# Editing a minibinder against alkylmercury lyase

A cysteine in a loop offers a binder both a sulfur-bearing side chain to pack against and backbone groups to hydrogen-bond with. Two such residues lie in the site considered here, on alkylmercury lyase from Arthrobacter.

Target sequence: MIELLIINDCPNSAPAKDLFLRALALEGLDPRSLAVKVIENDDDAAAADFHGSPSFVMDGQDLFPATGEPAVSCRVYATETGLAGLPELDVLRRAIRAA

Starting minibinder, 94 residues: NNSFGITIADSILIIKYLINQGKKPDLEIKQYKNMVLSQLKHIFKRVFPDSEEVKELIDEINDVLDDPSLSDEEKKEKVIELLKELIEVAKKHQ

Here is the predicted structure of the unmutated complex.
Amino acid sequence: MIELLIINDCPNSAPAKDLFLRALALEGLDPRSLAVKVIENDDDAAAADFHGSPSFVMDGQDLFPATGEPAVSCRVYATETGLAGLPELDVLRRAIRAA
Amino acid sequence: NNSFGITIADSILIIKYLINQGKKPDLEIKQYKNMVLSQLKHIFKRVFPDSEEVKELIDEINDVLDDPSLSDEEKKEKVIELLKELIEVAKKHQ
Repeated sequence: MIELLIINDCPNSAPAKDLFLRALALEGLDPRSLAVKVIENDDDAAAADFHGSPSFVMDGQDLFPATGEPAVSCRVYATETGLAGLPELDVLRRAIRAA
Repeated sequence: NNSFGITIADSILIIKYLINQGKKPDLEIKQYKNMVLSQLKHIFKRVFPDSEEVKELIDEINDVLDDPSLSDEEKKEKVIELLKELIEVAKKHQ
């Protein structure tokens, strides 16, 4: 099960899908198995253990585990150059391999 | 980064990120509003739940974003100014 969890109005949803598809293909996985799920409220976020848009999920596990409360928010990722709305491709690829 | 976003220092980094996002000409105001308000709700709840000063600034930011008399560019500029004030308030708690 490969899922991208998003909030429609957060700015990185389309680039996140492109990034995940690229990372899956580069890791030899079938990109057609990617499901996009929209989180709309706090109950959905809690049920999915969602820590902000975008979340990259494989087999029910967030590839970038977070602590704290699930949240309906626009997520930030720490990168080598600072905070960004997406992880770097190589970081996402490594997270996929470790899963 | 499993604990990112629960310290005052983390809050300041996030607020600076929001300031930089507001400078992007291709970011739609609806997207910027959702980004700003979701992060500030998170920061208030986790880091500053008892600060009236933080609450008042967040309320002002929300009022600016909902003001129909302001253009999108005016909204972004005023929100950036308020986010800079919010950084100074956050620093007082360090």

All structures and binding outcomes here are predictions, untested by experiment. Each design edits the template, meaning the best binder so far.

## Design 1

Editing loop residue Asn2 to Asp probably costs affinity, by prediction. The edit adds negative charge, but neither this design nor the start docks reliably, so contacts cannot explain the loss.

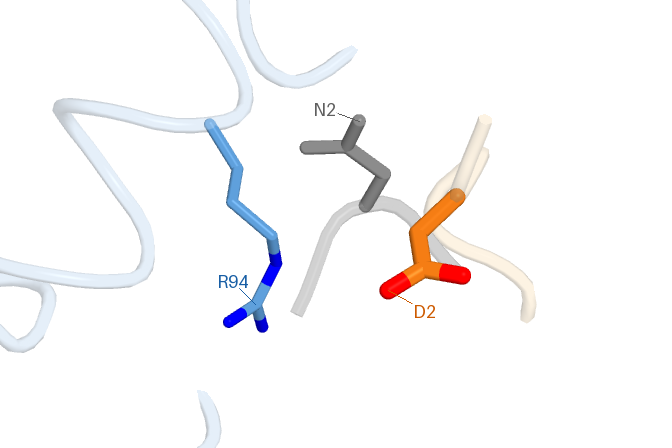
Asn2 to Asp near target Arg94, old binder overlaid on the new pose, with the old side chain gray, the new orange and the target blue. These views use one predicted model apiece and draw its polar contacts as dashes; the description keeps to bonds found in a majority of the models.

## Design 2

Upon editing Phe4 to Leu, the complex is predicted to form less readily. The same loop loses an aromatic ring, and the binder's placement stays uncertain.

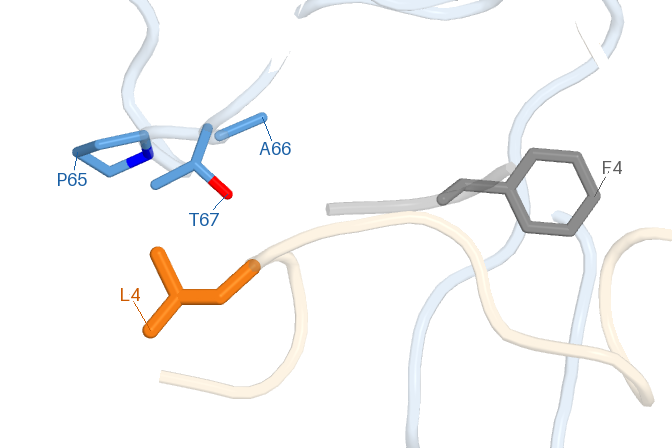
Phe4 to Leu, overlaid near target Pro65, Ala66 and Thr67.

## Design 3

The point about Asn2 to Leu is that it weakens the modelled interaction. A hydrophobic side chain replaces the loop's amide without settling the binder.

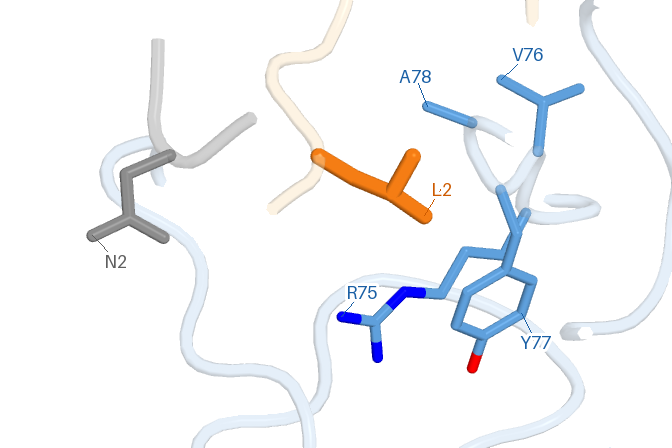
Asn2 to Leu, overlaid near target Arg75 through Ala78.

## Design 4

Predicted binding with Asn2 to Trp worsens. A large ring, like the acid and the aliphatic chain before it, yields no dependable pose.

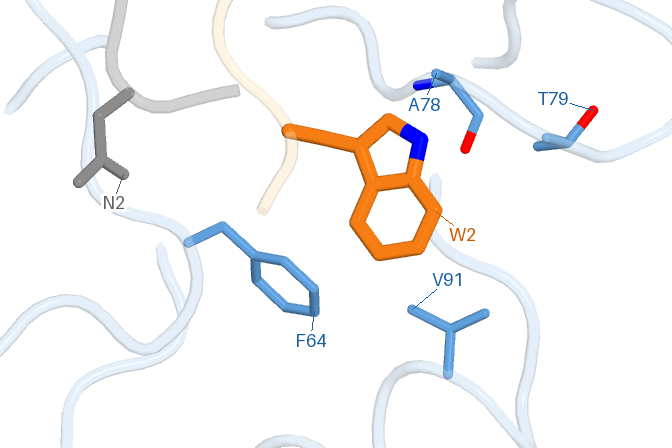
Asn2 to Trp, overlaid near target Phe64, Ala78, Thr79 and Val91.

## Design 5

Leu13 to Phe may render the binder less potent than the template, the prediction suggests. Helix 1 gains bulk, but there are no trustworthy contacts to interpret.

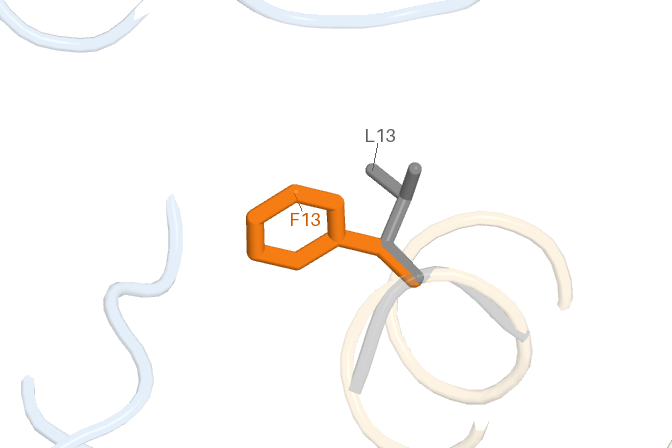
Leu13 to Phe, overlaid, with no target residue close enough to draw.

## Design 6

Lys41 to His reads as a loss in predicted affinity. Helix 2 trades a positive charge for a mostly neutral ring, and docking remains unresolved.

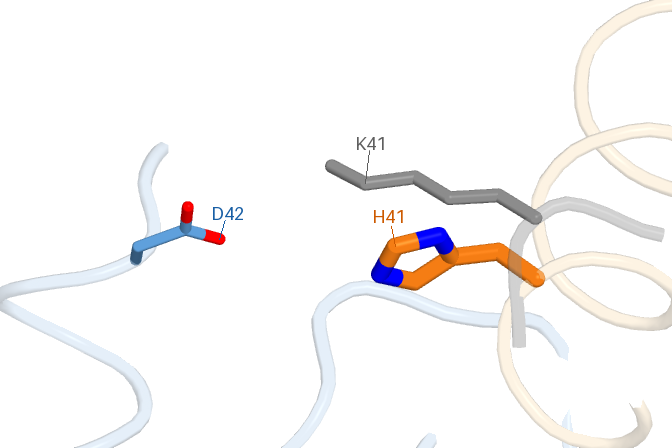
Lys41 to His near target Asp42.

## Design 7

Upon editing Asn2 to Thr, Phe4 to Leu and Leu13 to Tyr, the modelled complex forms less readily. The loop edit at position 4 is also unfavorable alone, but the share of each edit here is unknown.

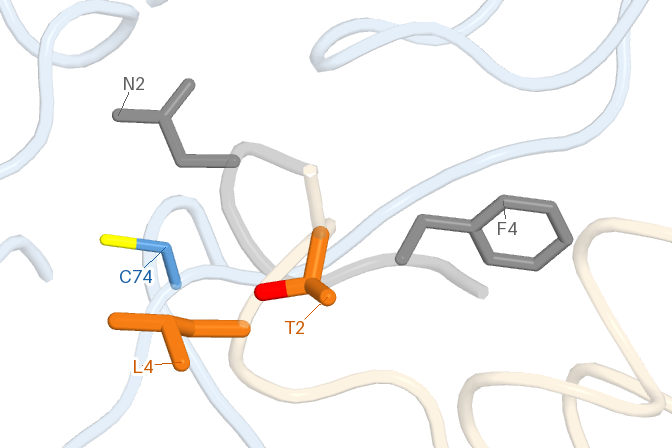
Asn2 to Thr and Phe4 to Leu, overlaid near target Cys74.

## Design 8

The effect of Gln39 to Gly is to weaken the predicted interaction. Glycine may loosen helix 2, though no reliable complex supports that inference.

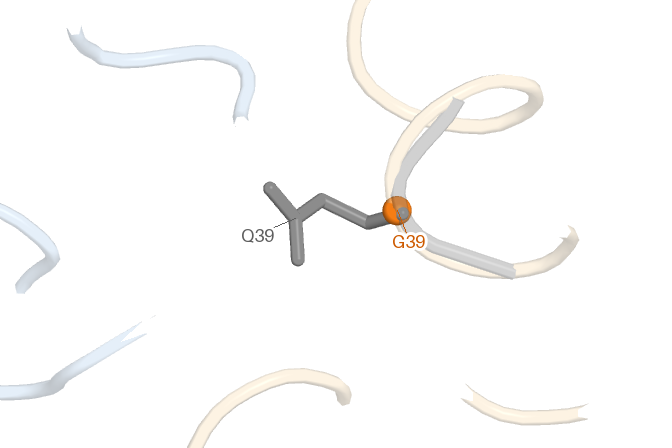
Gln39 to Gly, overlaid, with no target residue in drawing range.

## Design 9

Computed binding with Asn2 to Gly, Phe4 to Leu and Tyr17 to Arg worsens. The loop and helix 1 each lose a ring, and the pose is still undefined.

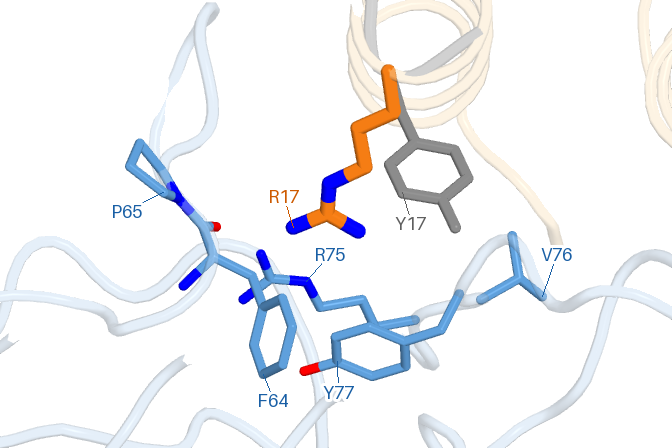
Tyr17 to Arg, overlaid near target Phe64, Pro65 and Arg75 through Tyr77.

## Design 10

Gln31 to Pro is expected to render the binder less potent. Proline lacks a backbone amide hydrogen and may disturb helix 2. Placement is again doubtful, and the start remains the template.

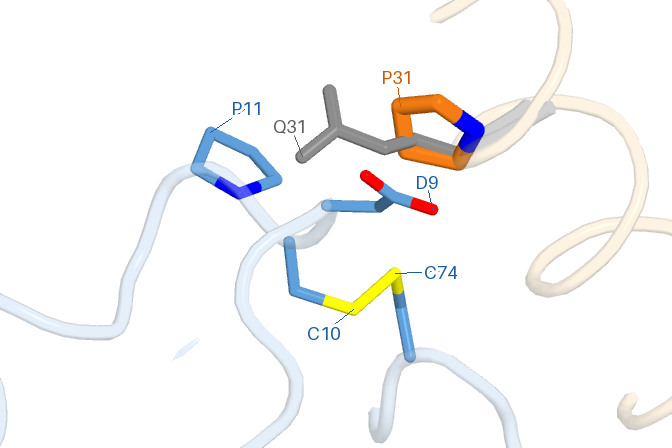
Gln31 to Pro, overlaid near target Asp9, Cys10, Pro11 and Cys74.

## Design 11

Ile6 to Glu reads as a large gain in predicted affinity. The binder now adopts a credible pose, with Glu6 in its opening loop hydrogen-bonded to target Thr67. A carboxylate accepts hydrogen bonds that isoleucine's side chain cannot, which plausibly helps locate the loop. This design becomes the template.

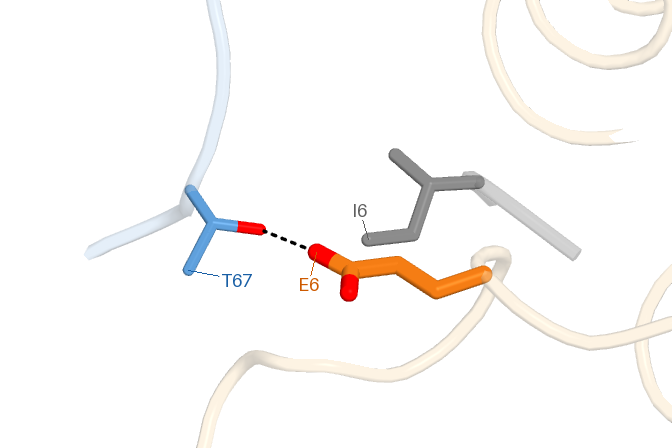
Ile6 to Glu beside target Thr67.

## Design 12

Upon editing His42 to Leu, the complex is predicted to form far more readily. His42, in helix 2, has no lasting contact with the target, whereas Leu42 rests against target Ala71, whose methyl group likely suits a nonpolar partner. Elsewhere, binder Asn34 gains packing against target Cys74, and binder Arg46 loses a hydrogen bond to target Thr67. Leu42 joins Glu6 in the template.

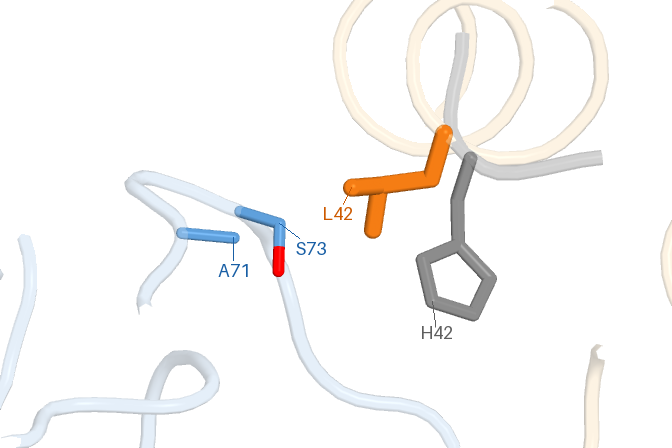
His42 to Leu beside target Ala71 and Ser73.

## Design 13

The point about Ile14 to Asn, Lys30 to Met and Asn34 to Lys is that together they greatly weaken the modelled interaction. In helix 2, Lys30 packs and forms a salt bridge with target Asp9, while neutral Met30 makes no stable contact. Lys34 still lies against target Asp9 and Cys74 but loses asparagine's hydrogen bond to the Asp9 backbone. Position 14, in helix 1, only grazes the target either way. The lost polar contacts are a likely cause, though no edit is isolated.

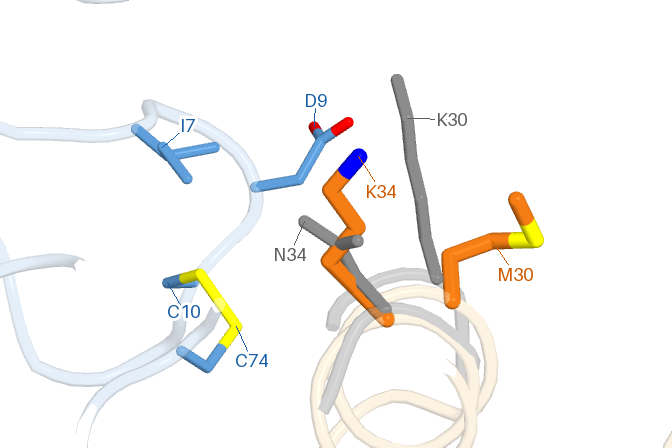
Asn34 to Lys and Lys30 to Met near target Ile7, Asp9, Cys10 and Cys74.

## Design 14

Predicted binding with Glu6 to Asp, Leu13 to Val and Tyr17 to Phe worsens sharply. Asp6, one methylene shorter, loses the hydrogen bond to target Thr67. In helix 1, Phe17 keeps the packing against target Val76, Leu83 and Ala84 but lacks the hydroxyl to bond with the Gly85 backbone. Val13 meets target Leu83 more fully than leucine does, apparently too little to offset the missing bonds.

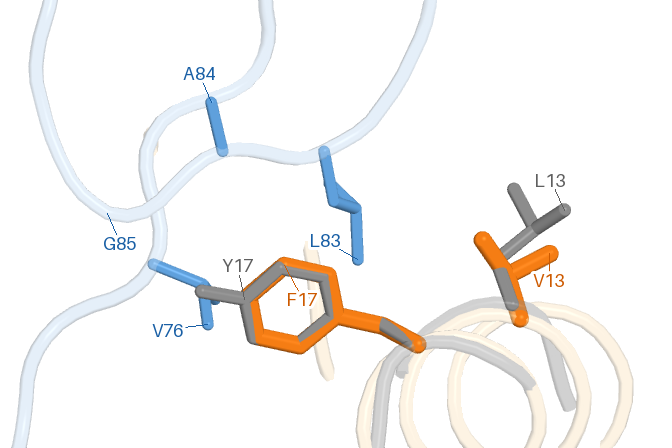
Tyr17 to Phe and Leu13 to Val near target Val76, Leu83, Ala84 and Gly85.

## Design 15

Gln31 to Glu may render the binder far less potent, by prediction. Gln31 lies against target Pro11, and with glutamate the binder no longer docks convincingly. The edit mainly changes charge, but the contacts do not show why that is so costly.

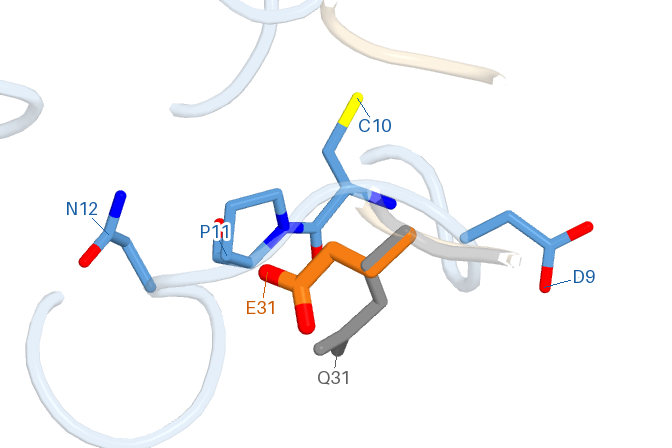
Gln31 to Glu, placed on the template's pose near target Asp9 through Asn12.

## Design 16

Lys30 to Arg, Ser38 to Asn and Leu42 to Phe together read as a large loss in predicted affinity. In the template, these helix 2 positions respectively pair with target Asp9, bond to the target's Cys74 backbone beside Ser73, and cover target Ala71. All three replacements are larger, so crowding may explain why the pose becomes uncertain.

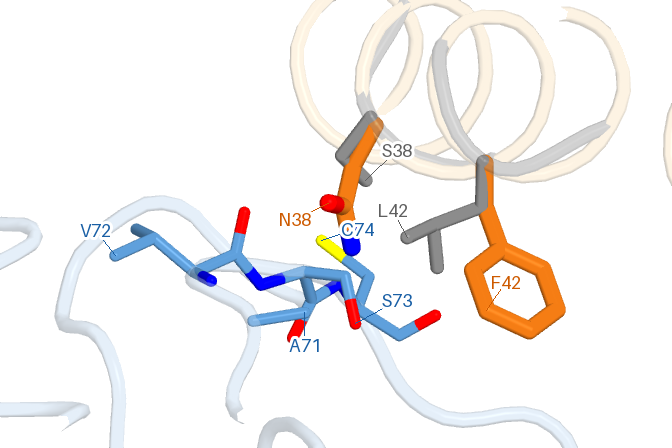
Ser38 to Asn and Leu42 to Phe, placed on the template's pose near target Ala71 through Cys74.

## Design 17

Upon editing Gln39 to Asn, the modelled complex forms far less readily. Gln39 bonds to the backbone of target Cys74 and leans on target Val76. Asparagine keeps the amide with less reach, which may matter in this template, but there is no reliable pose to check.

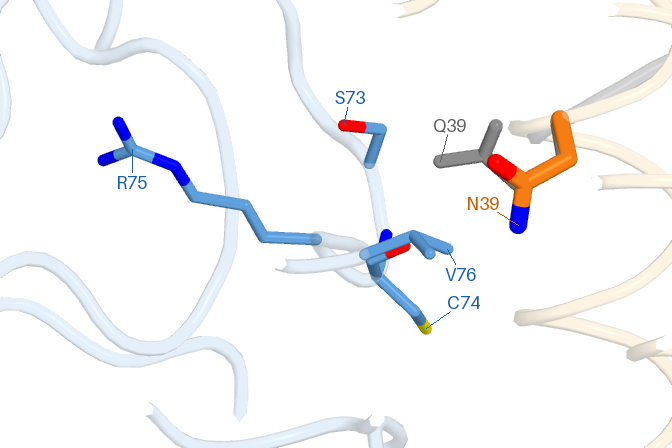
Gln39 to Asn, placed on the template's pose near target Ser73 through Val76.

## Design 18

The joint effect of Leu13 to Glu, Gln31 to Glu and Gln39 to Asn is to strengthen the predicted interaction. Glu13, like leucine, only brushes target Leu83. Glu31 keeps the contact with target Pro11 and adds Cys10. Asn39 gives up target Val76 but retains the bond to the Cys74 backbone.

Two of these edits are strongly unfavorable alone, so their effects evidently depend on context. The contacts do not explain the reversal, and Glu13 is not tested separately. All three enter the template.

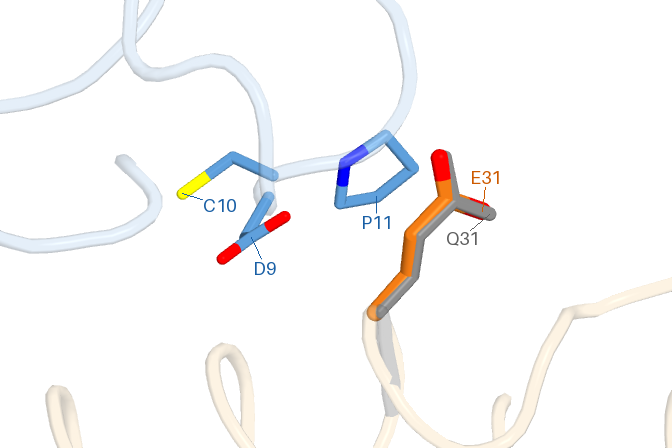
Gln31 to Glu beside target Asp9, Cys10 and Pro11.

## Design 19

Predicted binding with Asn2 to Ser holds about level. Asn2 shares a backbone-to-backbone hydrogen bond with target Thr67, whereas Ser2 merely skims target Pro65. That bond therefore seems dispensable, and the template is unchanged.

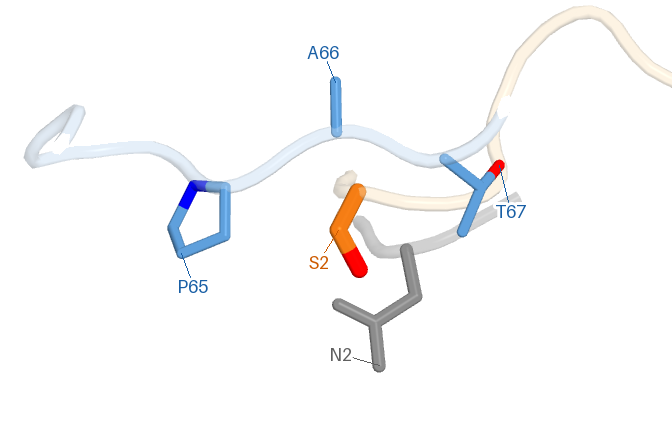
Asn2 to Ser near target Pro65, Ala66 and Thr67.

## The final binder

Design 18 is the best overall, with a confidently modelled interface and far better predicted binding than the start. It carries Ile6 to Glu, Leu13 to Glu, Gln31 to Glu, Gln39 to Asn and His42 to Leu.

Final sequence: NNSFGETIADSIEIIKYLINQGKKPDLEIKEYKNMVLSNLKLIFKRVFPDSEEVKELIDEINDVLDDPSLSDEEKKEKVIELLKELIEVAKKHQ

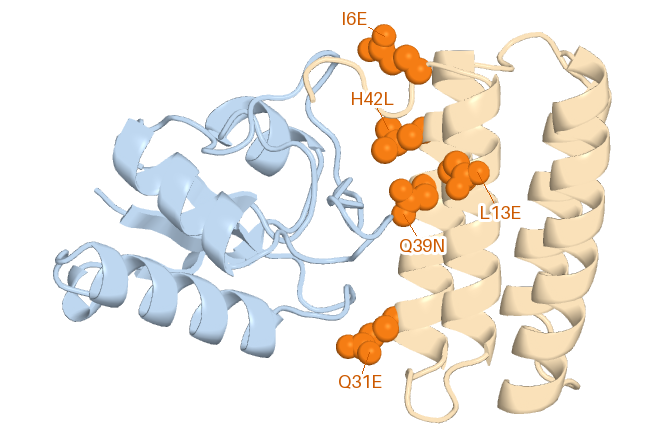
The final complex, with the target pale blue, the binder pale orange and side chains that differ from the start as orange spheres.

## What the target wants

The predictions favor a binder that combines hydrogen bonds to the target's loops with compact nonpolar packing. The clearest evidence is for glutamate at binder position 6, reaching target Thr67, and leucine at 42, against target Ala71. Combined edits suggest, less firmly, keeping tyrosine at 17 for its ring and hydroxyl, lysine at 30 and asparagine at 34 beside target Asp9, and a small serine at 38 for the target's Cys74 backbone. An amide at 39 bonds to that same backbone.

In the final model, binder Phe4 also covers target Ala78 and Leu83, binder Leu27 and Met35 meet target Pro11, and binder Lys45 forms a salt bridge with target Glu69.

The predictions disfavor sets of edits that remove the polar contacts at 6 and 17 or at 30 and 34, or that enlarge 30, 38 and 42 together. They also disfavor Glu31 or Asn39 introduced singly, although they favor the two together with Glu13.